Mutational analysis of a nanobody designed against Rof

The target is the transcriptional antiterminator Rof from an Acidobacteriota bacterium.

Target sequence: MTADRYQPISCDYHDQLEEAALHRKQIELEFELEGVPQKERGTIADVFTRQGAEFVKFVAPSGPVEIRLDQIISMREATERDPR

Starting nanobody (VHH), numbered sequentially along the chain: QLQLVESGGGLVQAGGSLRLSCTASGSAYSMGWFRQGPGKEREFVASINVGTGATYYVDSVKGRFTISRDNAKNTLYLQMNSLKSEDTAVYYCAALTLSPGSSELHWGKGTRVTVSS

Folding the sequences together gives this model.
Amino acid sequence: MTADRYQPISCDYHDQLEEAALHRKQIELEFELEGVPQKERGTIADVFTRQGAEFVKFVAPSGPVEIRLDQIISMREATERDPR
Amino acid sequence: QLQLVESGGGLVQAGGSLRLSCTASGSAYSMGWFRQGPGKEREFVASINVGTGATYYVDSVKGRFTISRDNAKNTLYLQMNSLKSEDTAVYYCAALTLSPGSSELHWGKGTRVTVSS
């Protein structure tokens, strides 16, 4: 299995995701599902491992979605003054 | 089974315009267009989030293509302006659906667009 193999992400990035989950930060994620880019605001409900790959459970107004960490394009903390 | 039916493809001269349509039989989290040019792999073109209306475009079509959706008709559109020969491809409507713990991309059969000089 060589194509689509999960590559571990950096410790710093993983720590940022876990911190956001622990503190229930409102964040803006850009990510990709099935090759379709997405951008949503929400919270990380969990960071977990499945079959050797790490995922976040991201909860947004359009519903919960599980995202493999290497498919996250960017993460930005959203504040009350920037509710987009 | 989610059904997607594209229409609107055809032959058009460079610099011209064309509008693609895609009617869906059910709901989706996101809908979009992919294309496959001669000898190339299928590539993402544009998408719209059904709930928020947020749109995404591949850089090569920004400013020329506009994705939109008519909620009442459950129909997705792609307005293609300032067409170039490199836009020649089969265009596929796609719908992204979510289930608990998973996601799935559904495809239409495609509609051919040929841009001539």
């Amino acid at each position: 299995m060589t194509a689509d193999r999960y590559q571990p992400i950096s410790c710093d990035y993983h720590d940022q995701l876990e911190e956001a989950a622990l503190h229930r930060k409102q964040i803006e994620l850009e990510f990709e599902l099935e090759g379709v880019p997405q951008k949503e605001r929400g919270t990380i409900a969990d960071v977990f491992t499945r079959q050797g790959a790490e995922f976040v459970k991201f909860v947004a107004p359009s519903g919960p979605v599980e995202i493999r960490l290497d498919q996250i394009i960017s993460m930005r903390e959203a504040t009350e003054r920037d509710p987009r | 089974q989610l059904q997607l039916v594209e229409s609107g493809g055809g032959l058009v001269q460079a610099g011209g315009s064309l509008r693609l349509s895609c009617t869906a039989s059910g709901s989706a989290y996101s809908m979009g267009w992919f294309r496959q040019g001669p000898g190339k792999e299928r590539e993402f073109v544009a998408s719209i989030n059904v709930g928020t209306g947020a749109t995404y475009y591949v850089d090569s079509v920004k400013g020329r293509f506009t994705i939109s959706r008519d909620n009442a008709k459950n129909t997705l559109y792609l307005q293609m302006n300032s067409l170039k020969s490199e836009d020649t491809a089969v265009y596929y409507c796609a719908a992204l659906t979510l289930s608990p713990g998973s996601s799935e991309l559904h495809w239409g059969k495609g509609t051919r667009v040929t841009v001539s000089s």

All structures and changes in binding described here are computational predictions, not experimental observations.

The first design, Ala54Asn + Ser102Arg, scores far above the starting nanobody and becomes the reference, the design on which further mutations are made. Ala54 has no stable contact, whereas Asn54 lies against target Glu40 and hydrogen-bonds to it. Binder Asn49 also gains a bond to Glu40, while binder Tyr29 moves its own from Glu40 to target Ser62. Position 102 has no lasting contact before or after. Amide donors suit a carboxylate, so Asn54 is a plausible contributor, although the mutations are not tested separately.

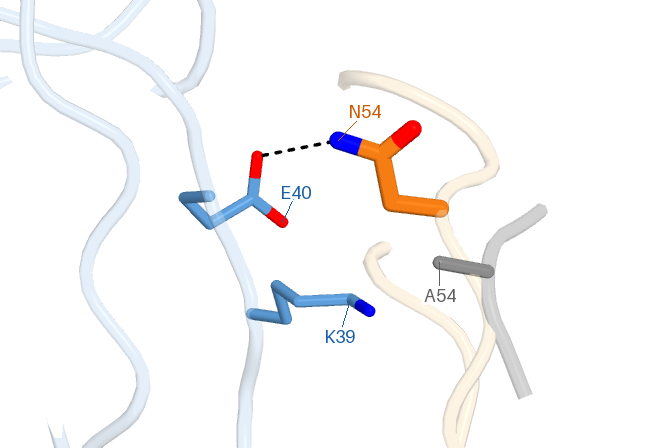
Ala54Asn, with the old side chain in gray, the new one in orange, and target Lys39 and Glu40 in blue. The close-ups each come from a single predicted structure, whose polar contacts are dashed; the text goes by what most predictions agree on, which may be fewer bonds.

With Tyr56His + Leu105Thr, the nanobody is far less likely to bind than the reference, by the model. In the reference, Tyr56 spans target Glu30, Pro37, Gln38 and Lys39, and Leu105 rests on target Glu34 and Val36. The variant cannot be placed reliably, so its contacts are unknown. Smaller, more polar side chains may weaken both patches at once.

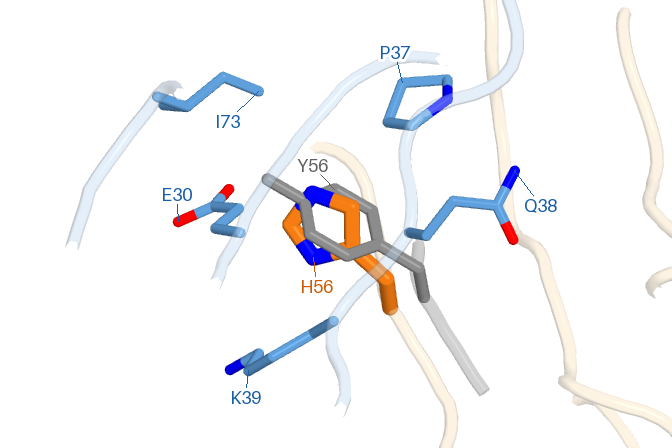
Tyr56His beside target Glu30, Pro37, Gln38 and Lys39.

Asn54Gly + Tyr56Phe scores below the reference. Phe56 covers the same target residues as the tyrosine, but Gly54 has no side chain to hold target Glu40, and binder Tyr29 loses its hydrogen bond to target Ser62. This is consistent with a useful role for the Asn54 amide, though the missing hydroxyl at position 56 may also matter.

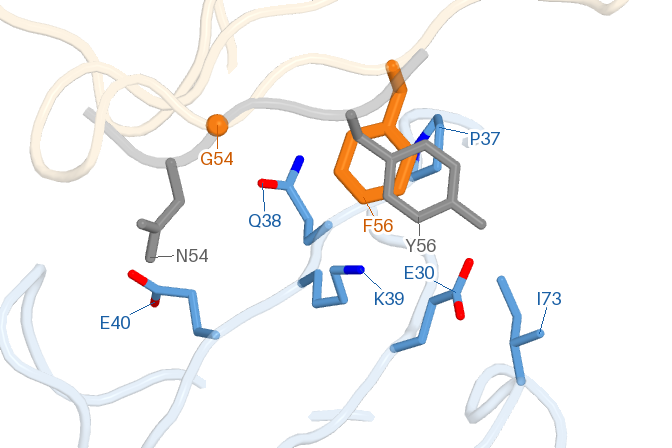
Asn54Gly and Tyr56Phe with target Glu30 and Pro37 through Glu40.

Ser30Thr + Asn49His is expected to hurt binding. Thr30 keeps the serine's hydrogen bond to target Gln38 and adds contact with target Val36. His49 still touches target Glu40 but no longer bonds to it, and binder Thr52 loses its hold on Glu40 as well. The bulkier ring may disturb the polar network around this glutamate, and a new bond from binder Tyr29 to Glu40 apparently does not compensate.

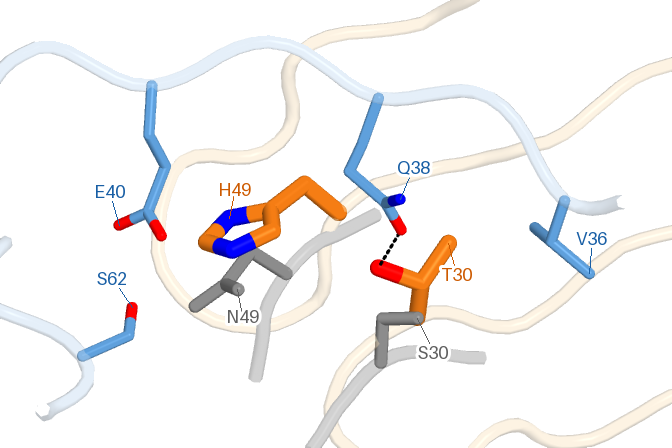
Ser30Thr and Asn49His near target Val36, Gln38, Glu40 and Ser62.

The design carrying Tyr56Asp + Leu96His scores far below the reference. It yields no dependable binding geometry, so any explanation rests on the old contacts. Asp56 would replace an aromatic ring with a negative charge near target Glu30, and His96 would put a polar ring where leucine meets target Leu33 and Glu34. Either could be unfavorable.

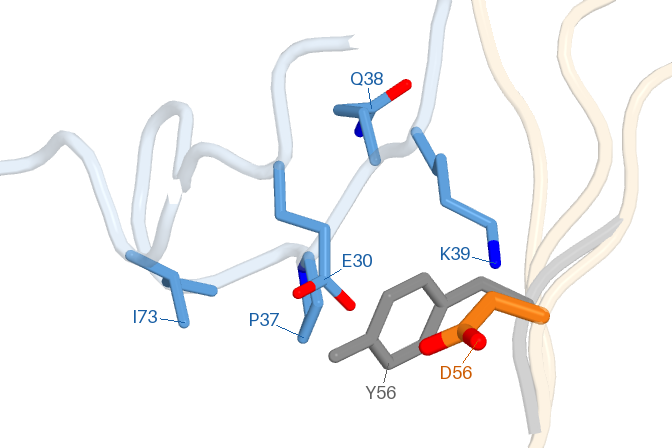
Tyr56Asp, laid onto the reference pose, with target Glu30, Pro37, Gln38 and Lys39.

Tyr56His + Leu96Val makes binding less likely, by the model. His56 hydrogen-bonds to target Glu30 and still touches Pro37, but no longer covers Gln38 or Lys39. Val96 keeps target Leu33 and trades Glu34 for Val36, which binder Leu105 releases. Reduced coverage of the target strand may explain the decline. The drop is smaller than with Tyr56His + Leu105Thr, which suggests that Leu105Thr is the costlier partner mutation.

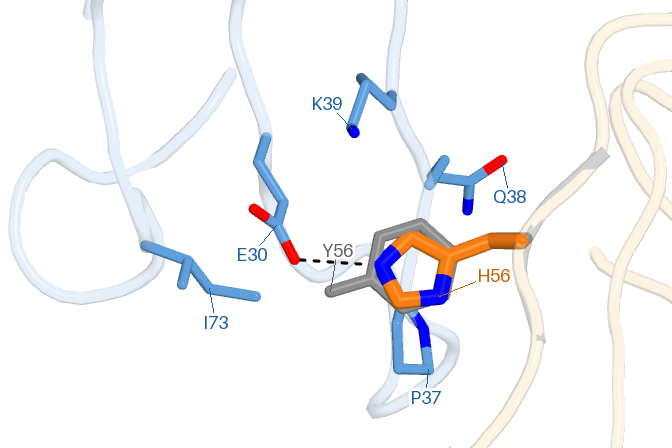
Tyr56His among target Glu30, Pro37, Gln38, Lys39 and Ile73.

Ser30Gly + Tyr56Asn is expected to hurt binding greatly. Gly30 lacks the hydroxyl that bonds to target Gln38. Asn56 touches target Pro37 and bonds to its backbone, but gives up the tyrosine's contacts with Glu30, Gln38 and Lys39. New hydrogen bonds form from binder Asn49 to target Gln38 and from binder Asn54 to the target Lys39 backbone, yet these seem a poor substitute for the hydroxyl and the broad ring.

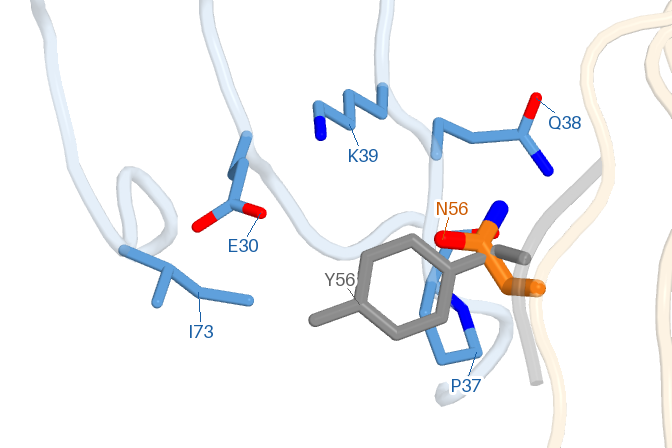
Tyr56Asn with target Glu30, Pro37, Gln38 and Lys39.

Leu96Ile + Glu104Tyr scores about level with the reference and is not carried forward. Ile96 retains target Leu33 and Glu34 and picks up Val36, while binder Leu105 loses Val36, so nonpolar contact appears simply to be redistributed. Position 104 only grazes target Glu34 as either glutamate or tyrosine, which may be why so large a chemical change is tolerated.

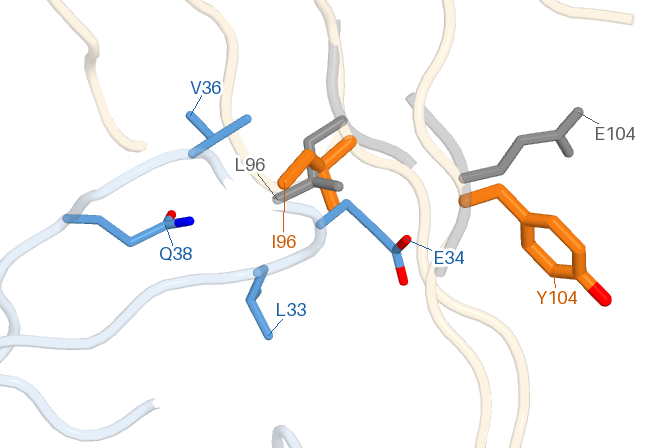
Leu96Ile and Glu104Tyr beside target Leu33, Glu34 and Val36.

Asn49Leu + Gly51Ala scores above the reference and replaces it, with Asn54 and Arg102 retained. Leu49 gives up the asparagine's hydrogen bond to target Glu40 but lies against both Gln38 and Glu40. Ala51 reaches target Ser62, where glycine has no stable contact. Binder Tyr29 gains target Val65, and binder Asn54 bonds to the target Lys39 backbone. Better packing seems to outweigh the lost hydrogen bonds, which also include those from Tyr29 to Ser62 and from binder Thr52 to Glu40. The share of each mutation is unknown.

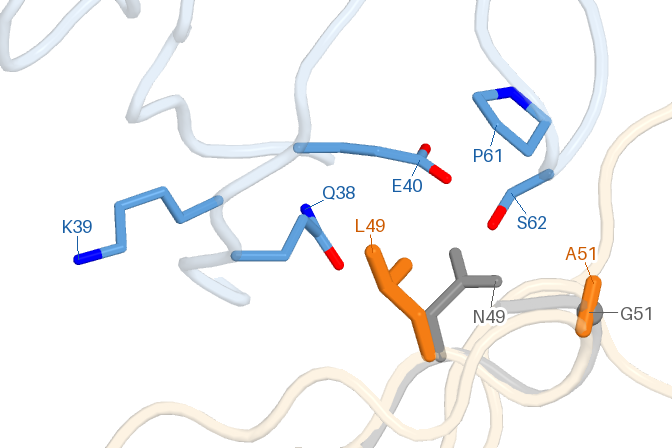
Asn49Leu and Gly51Ala with target Gln38, Glu40, Pro61 and Ser62.

Against this new reference, Ser30Thr + Leu49Glu is far less likely to bind, by the model. Thr30 again keeps the bond to target Gln38 and touches Val36. Glu49 bonds to the target Lys39 backbone but brings its negative charge close to target Glu40, making repulsion a likely cause. In addition, binder Tyr29 leaves target Leu33 and Val65, and binder Ser47 loses its bond to the target Pro37 backbone.

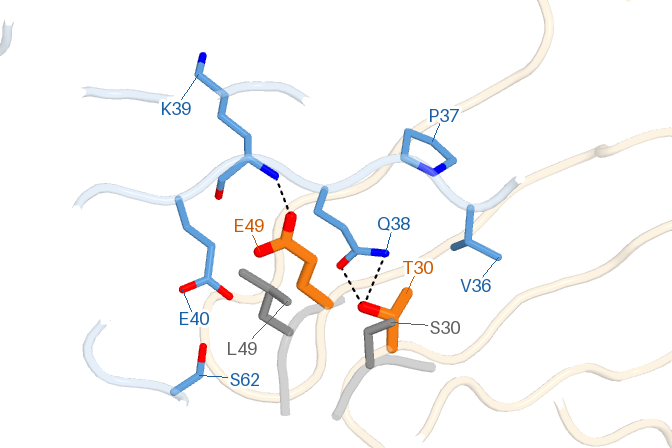
Ser30Thr and Leu49Glu along target Val36 through Glu40.

Tyr29His + Leu49Ser scores far below the reference. Tyr29 contacts target Leu33, Ser62 and Val65, whereas His29 keeps only Ser62. Ser49 merely brushes target Glu40 and Ser62, in place of the leucine's packing against Gln38 and Glu40. The bond from binder Ser30 to Gln38 also disappears. Both replacements are smaller and more polar, and probably bury less of the target.

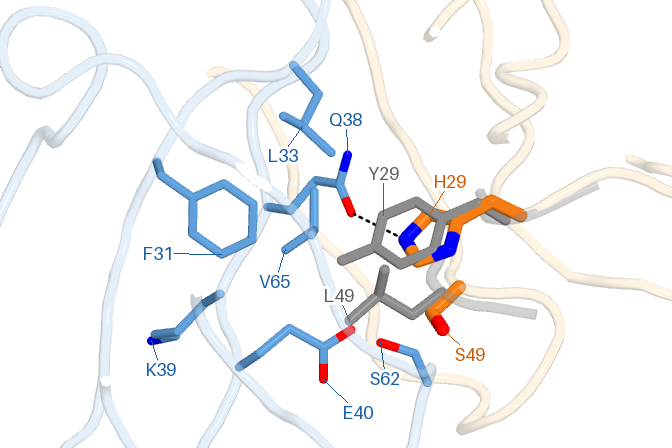
Tyr29His and Leu49Ser with target Leu33, Gln38, Glu40, Ser62 and Val65.

The pair Ser30His + Leu96Tyr is expected to hurt binding severely. The model finds no convincing arrangement for this complex. In the reference, the small Ser30 bonds to target Gln38 and Leu96 fits against target Leu33 and Glu34. Rings at these positions may be too bulky, but there are no reliable new contacts to confirm this.

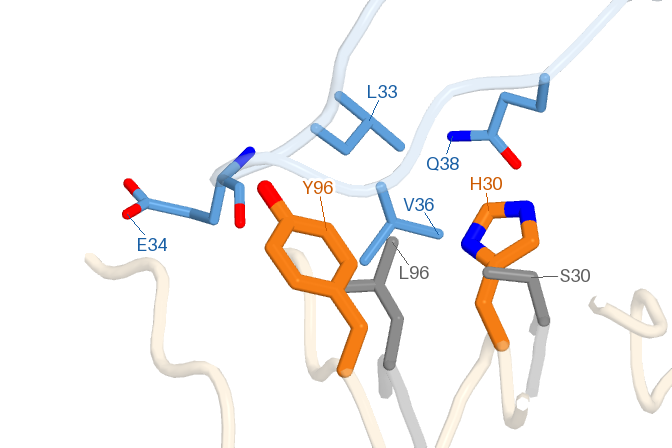
Ser30His and Leu96Tyr near target Leu33, Glu34, Val36 and Gln38.

By the model, Tyr29Lys + Ala51Gln leaves the nanobody far less likely to bind. Lys29 forms a salt bridge with target Glu40 and a hydrogen bond to Gln38, and keeps Leu33 and Ser62, but loses Val65. Gln51 does not maintain the alanine's contact with Ser62. The bonds from binder Ser30 to Gln38 and from binder Asn54 to the target Lys39 backbone are lost too. A complementary charge apparently cannot repay the loss of these established contacts.

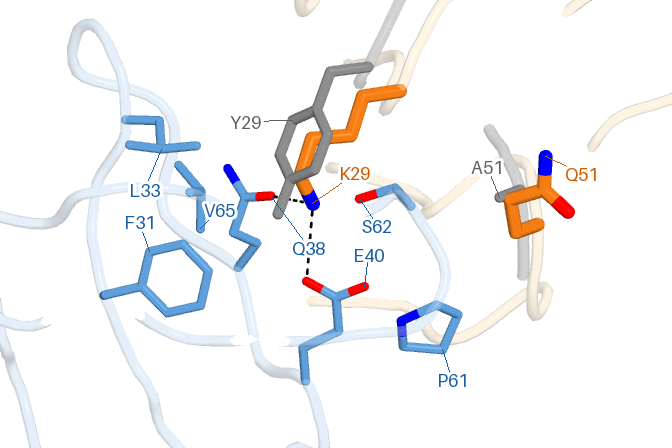
Tyr29Lys and Ala51Gln with target Leu33, Gln38, Glu40, Ser62 and Val65.

Ser47Asp + Leu49His scores far below the reference. Its position on the target is too uncertain for contacts to be assigned. Aspartate lacks the hydroxyl donor with which Ser47 can bond to the target Pro37 backbone, and histidine may fit against target Gln38 and Glu40 less well than leucine does.

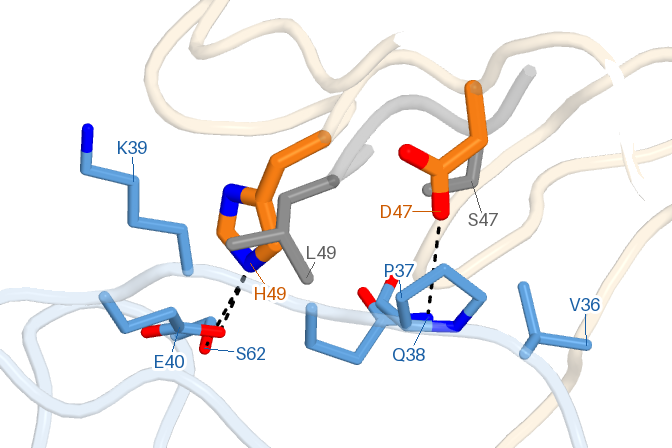
Ser47Asp and Leu49His beside target Pro37, Gln38, Lys39 and Glu40.

Leu49Gly + Pro100Gly is expected to hurt binding by a wide margin. Gly49 loses the packing against target Gln38 and Glu40, while position 100 goes from no stable contact to a faint one with target Glu66. On the binder, Tyr29 loses target Val65, Ser47 its bond to target Pro37, and Ala51 its contact with target Ser62. Leu49 may therefore help seat its neighbors, although added loop flexibility from Gly100 could contribute.

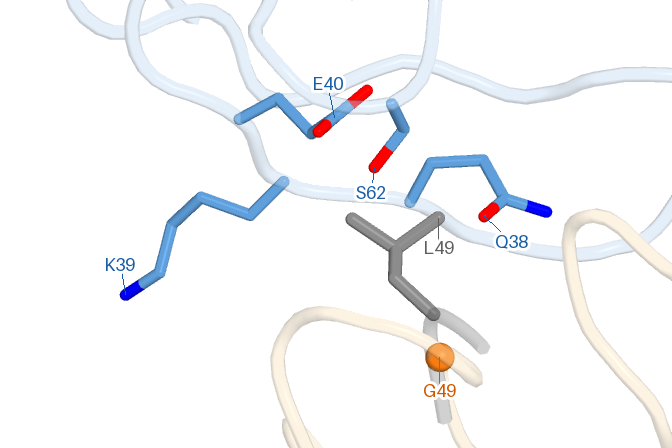
Leu49Gly with target Gln38, Lys39, Glu40 and Ser62.

The design with Ser30Ala + Tyr56Pro scores far below the reference. Ala30 loses the hydrogen bond to target Gln38 and hardly reaches it. Pro56 touches only target Pro37, whereas Tyr56 in this reference also covers Glu30, Gln38 and Lys39 and bonds to Glu30. As with Ser30Gly + Tyr56Asn, removing the hydroxyl and the ring together appears costly, and proline may also distort the binder backbone.

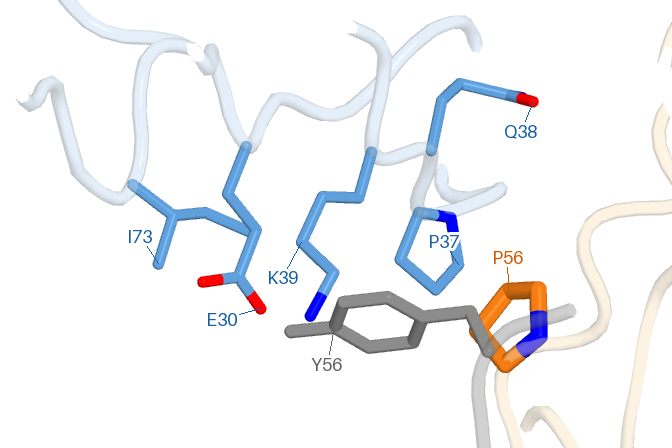
Tyr56Pro near target Glu30, Pro37, Gln38 and Lys39.

Asn54Arg + Ser103Asn is about as likely to bind as the reference, by the model, and is not adopted. Arg54 exchanges the bond to the target Lys39 backbone for a salt bridge with target Glu28, but lies against the positively charged Lys39. Asn103 touches target Glu34 without the serine's hydrogen bond, and binder Leu105 loses Glu34. The gain and the penalties may roughly cancel.

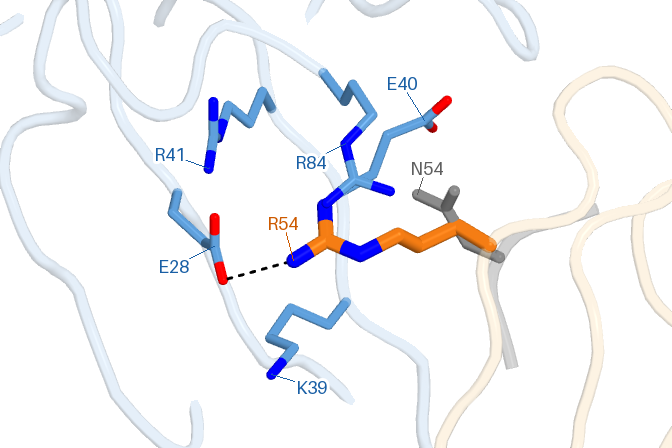
Asn54Arg with target Glu28, Lys39 and Glu40.

The best design overall is Asn49Leu + Gly51Ala + Ala54Asn + Ser102Arg. It scores far above the starting nanobody, and its interface is predicted with confidence.

Final sequence: QLQLVESGGGLVQAGGSLRLSCTASGSAYSMGWFRQGPGKEREFVASILVATGNTYYVDSVKGRFTISRDNAKNTLYLQMNSLKSEDTAVYYCAALTLSPGRSELHWGKGTRVTVSS

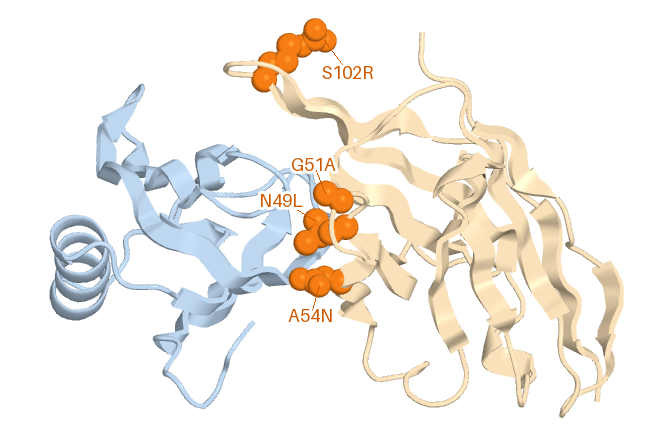
The final complex, with the target in pale blue, the binder in pale orange, and the side chains that differ from the start as orange spheres.

The predictions favor a binder that covers the target from Glu30 to Glu40, together with Pro61, Ser62 and Val65, using broad packing and a few well-placed hydrogen bonds. Because the mutations come in pairs, preferences at single positions are inferences. Tyrosine is favored at binder position 29, against target Leu33, Ser62 and Val65, and at position 56, across target Glu30 and Pro37 through Lys39. Leucine suits position 49, even though its target partners Gln38 and Glu40 are polar. Leucine or isoleucine at 96 and leucine at 105 cover the region of target Leu33, Glu34 and Val36. Binder Phe34, Phe44, Thr52 and Leu98 add packing, but alternatives there are untested.

Among the smaller binder residues, the model favors Ser30 for bonding to target Gln38, Ser47 for the target Pro37 backbone, and Ala51 against target Ser62. Position 54 appears to prefer a polar side chain that reaches target Lys39 or Glu40, with asparagine retained and arginine apparently tolerated. Arg102 has no stable contact, so the structures do not explain any benefit from it.

The predictions disfavor a negative charge at binder positions 49 and 56, which face target glutamates, as well as shrinking the side chains at 29, 49 or 56 and placing rings at both 30 and 96. They also give little reward for a new hydrogen bond or salt bridge that comes at the expense of existing packing.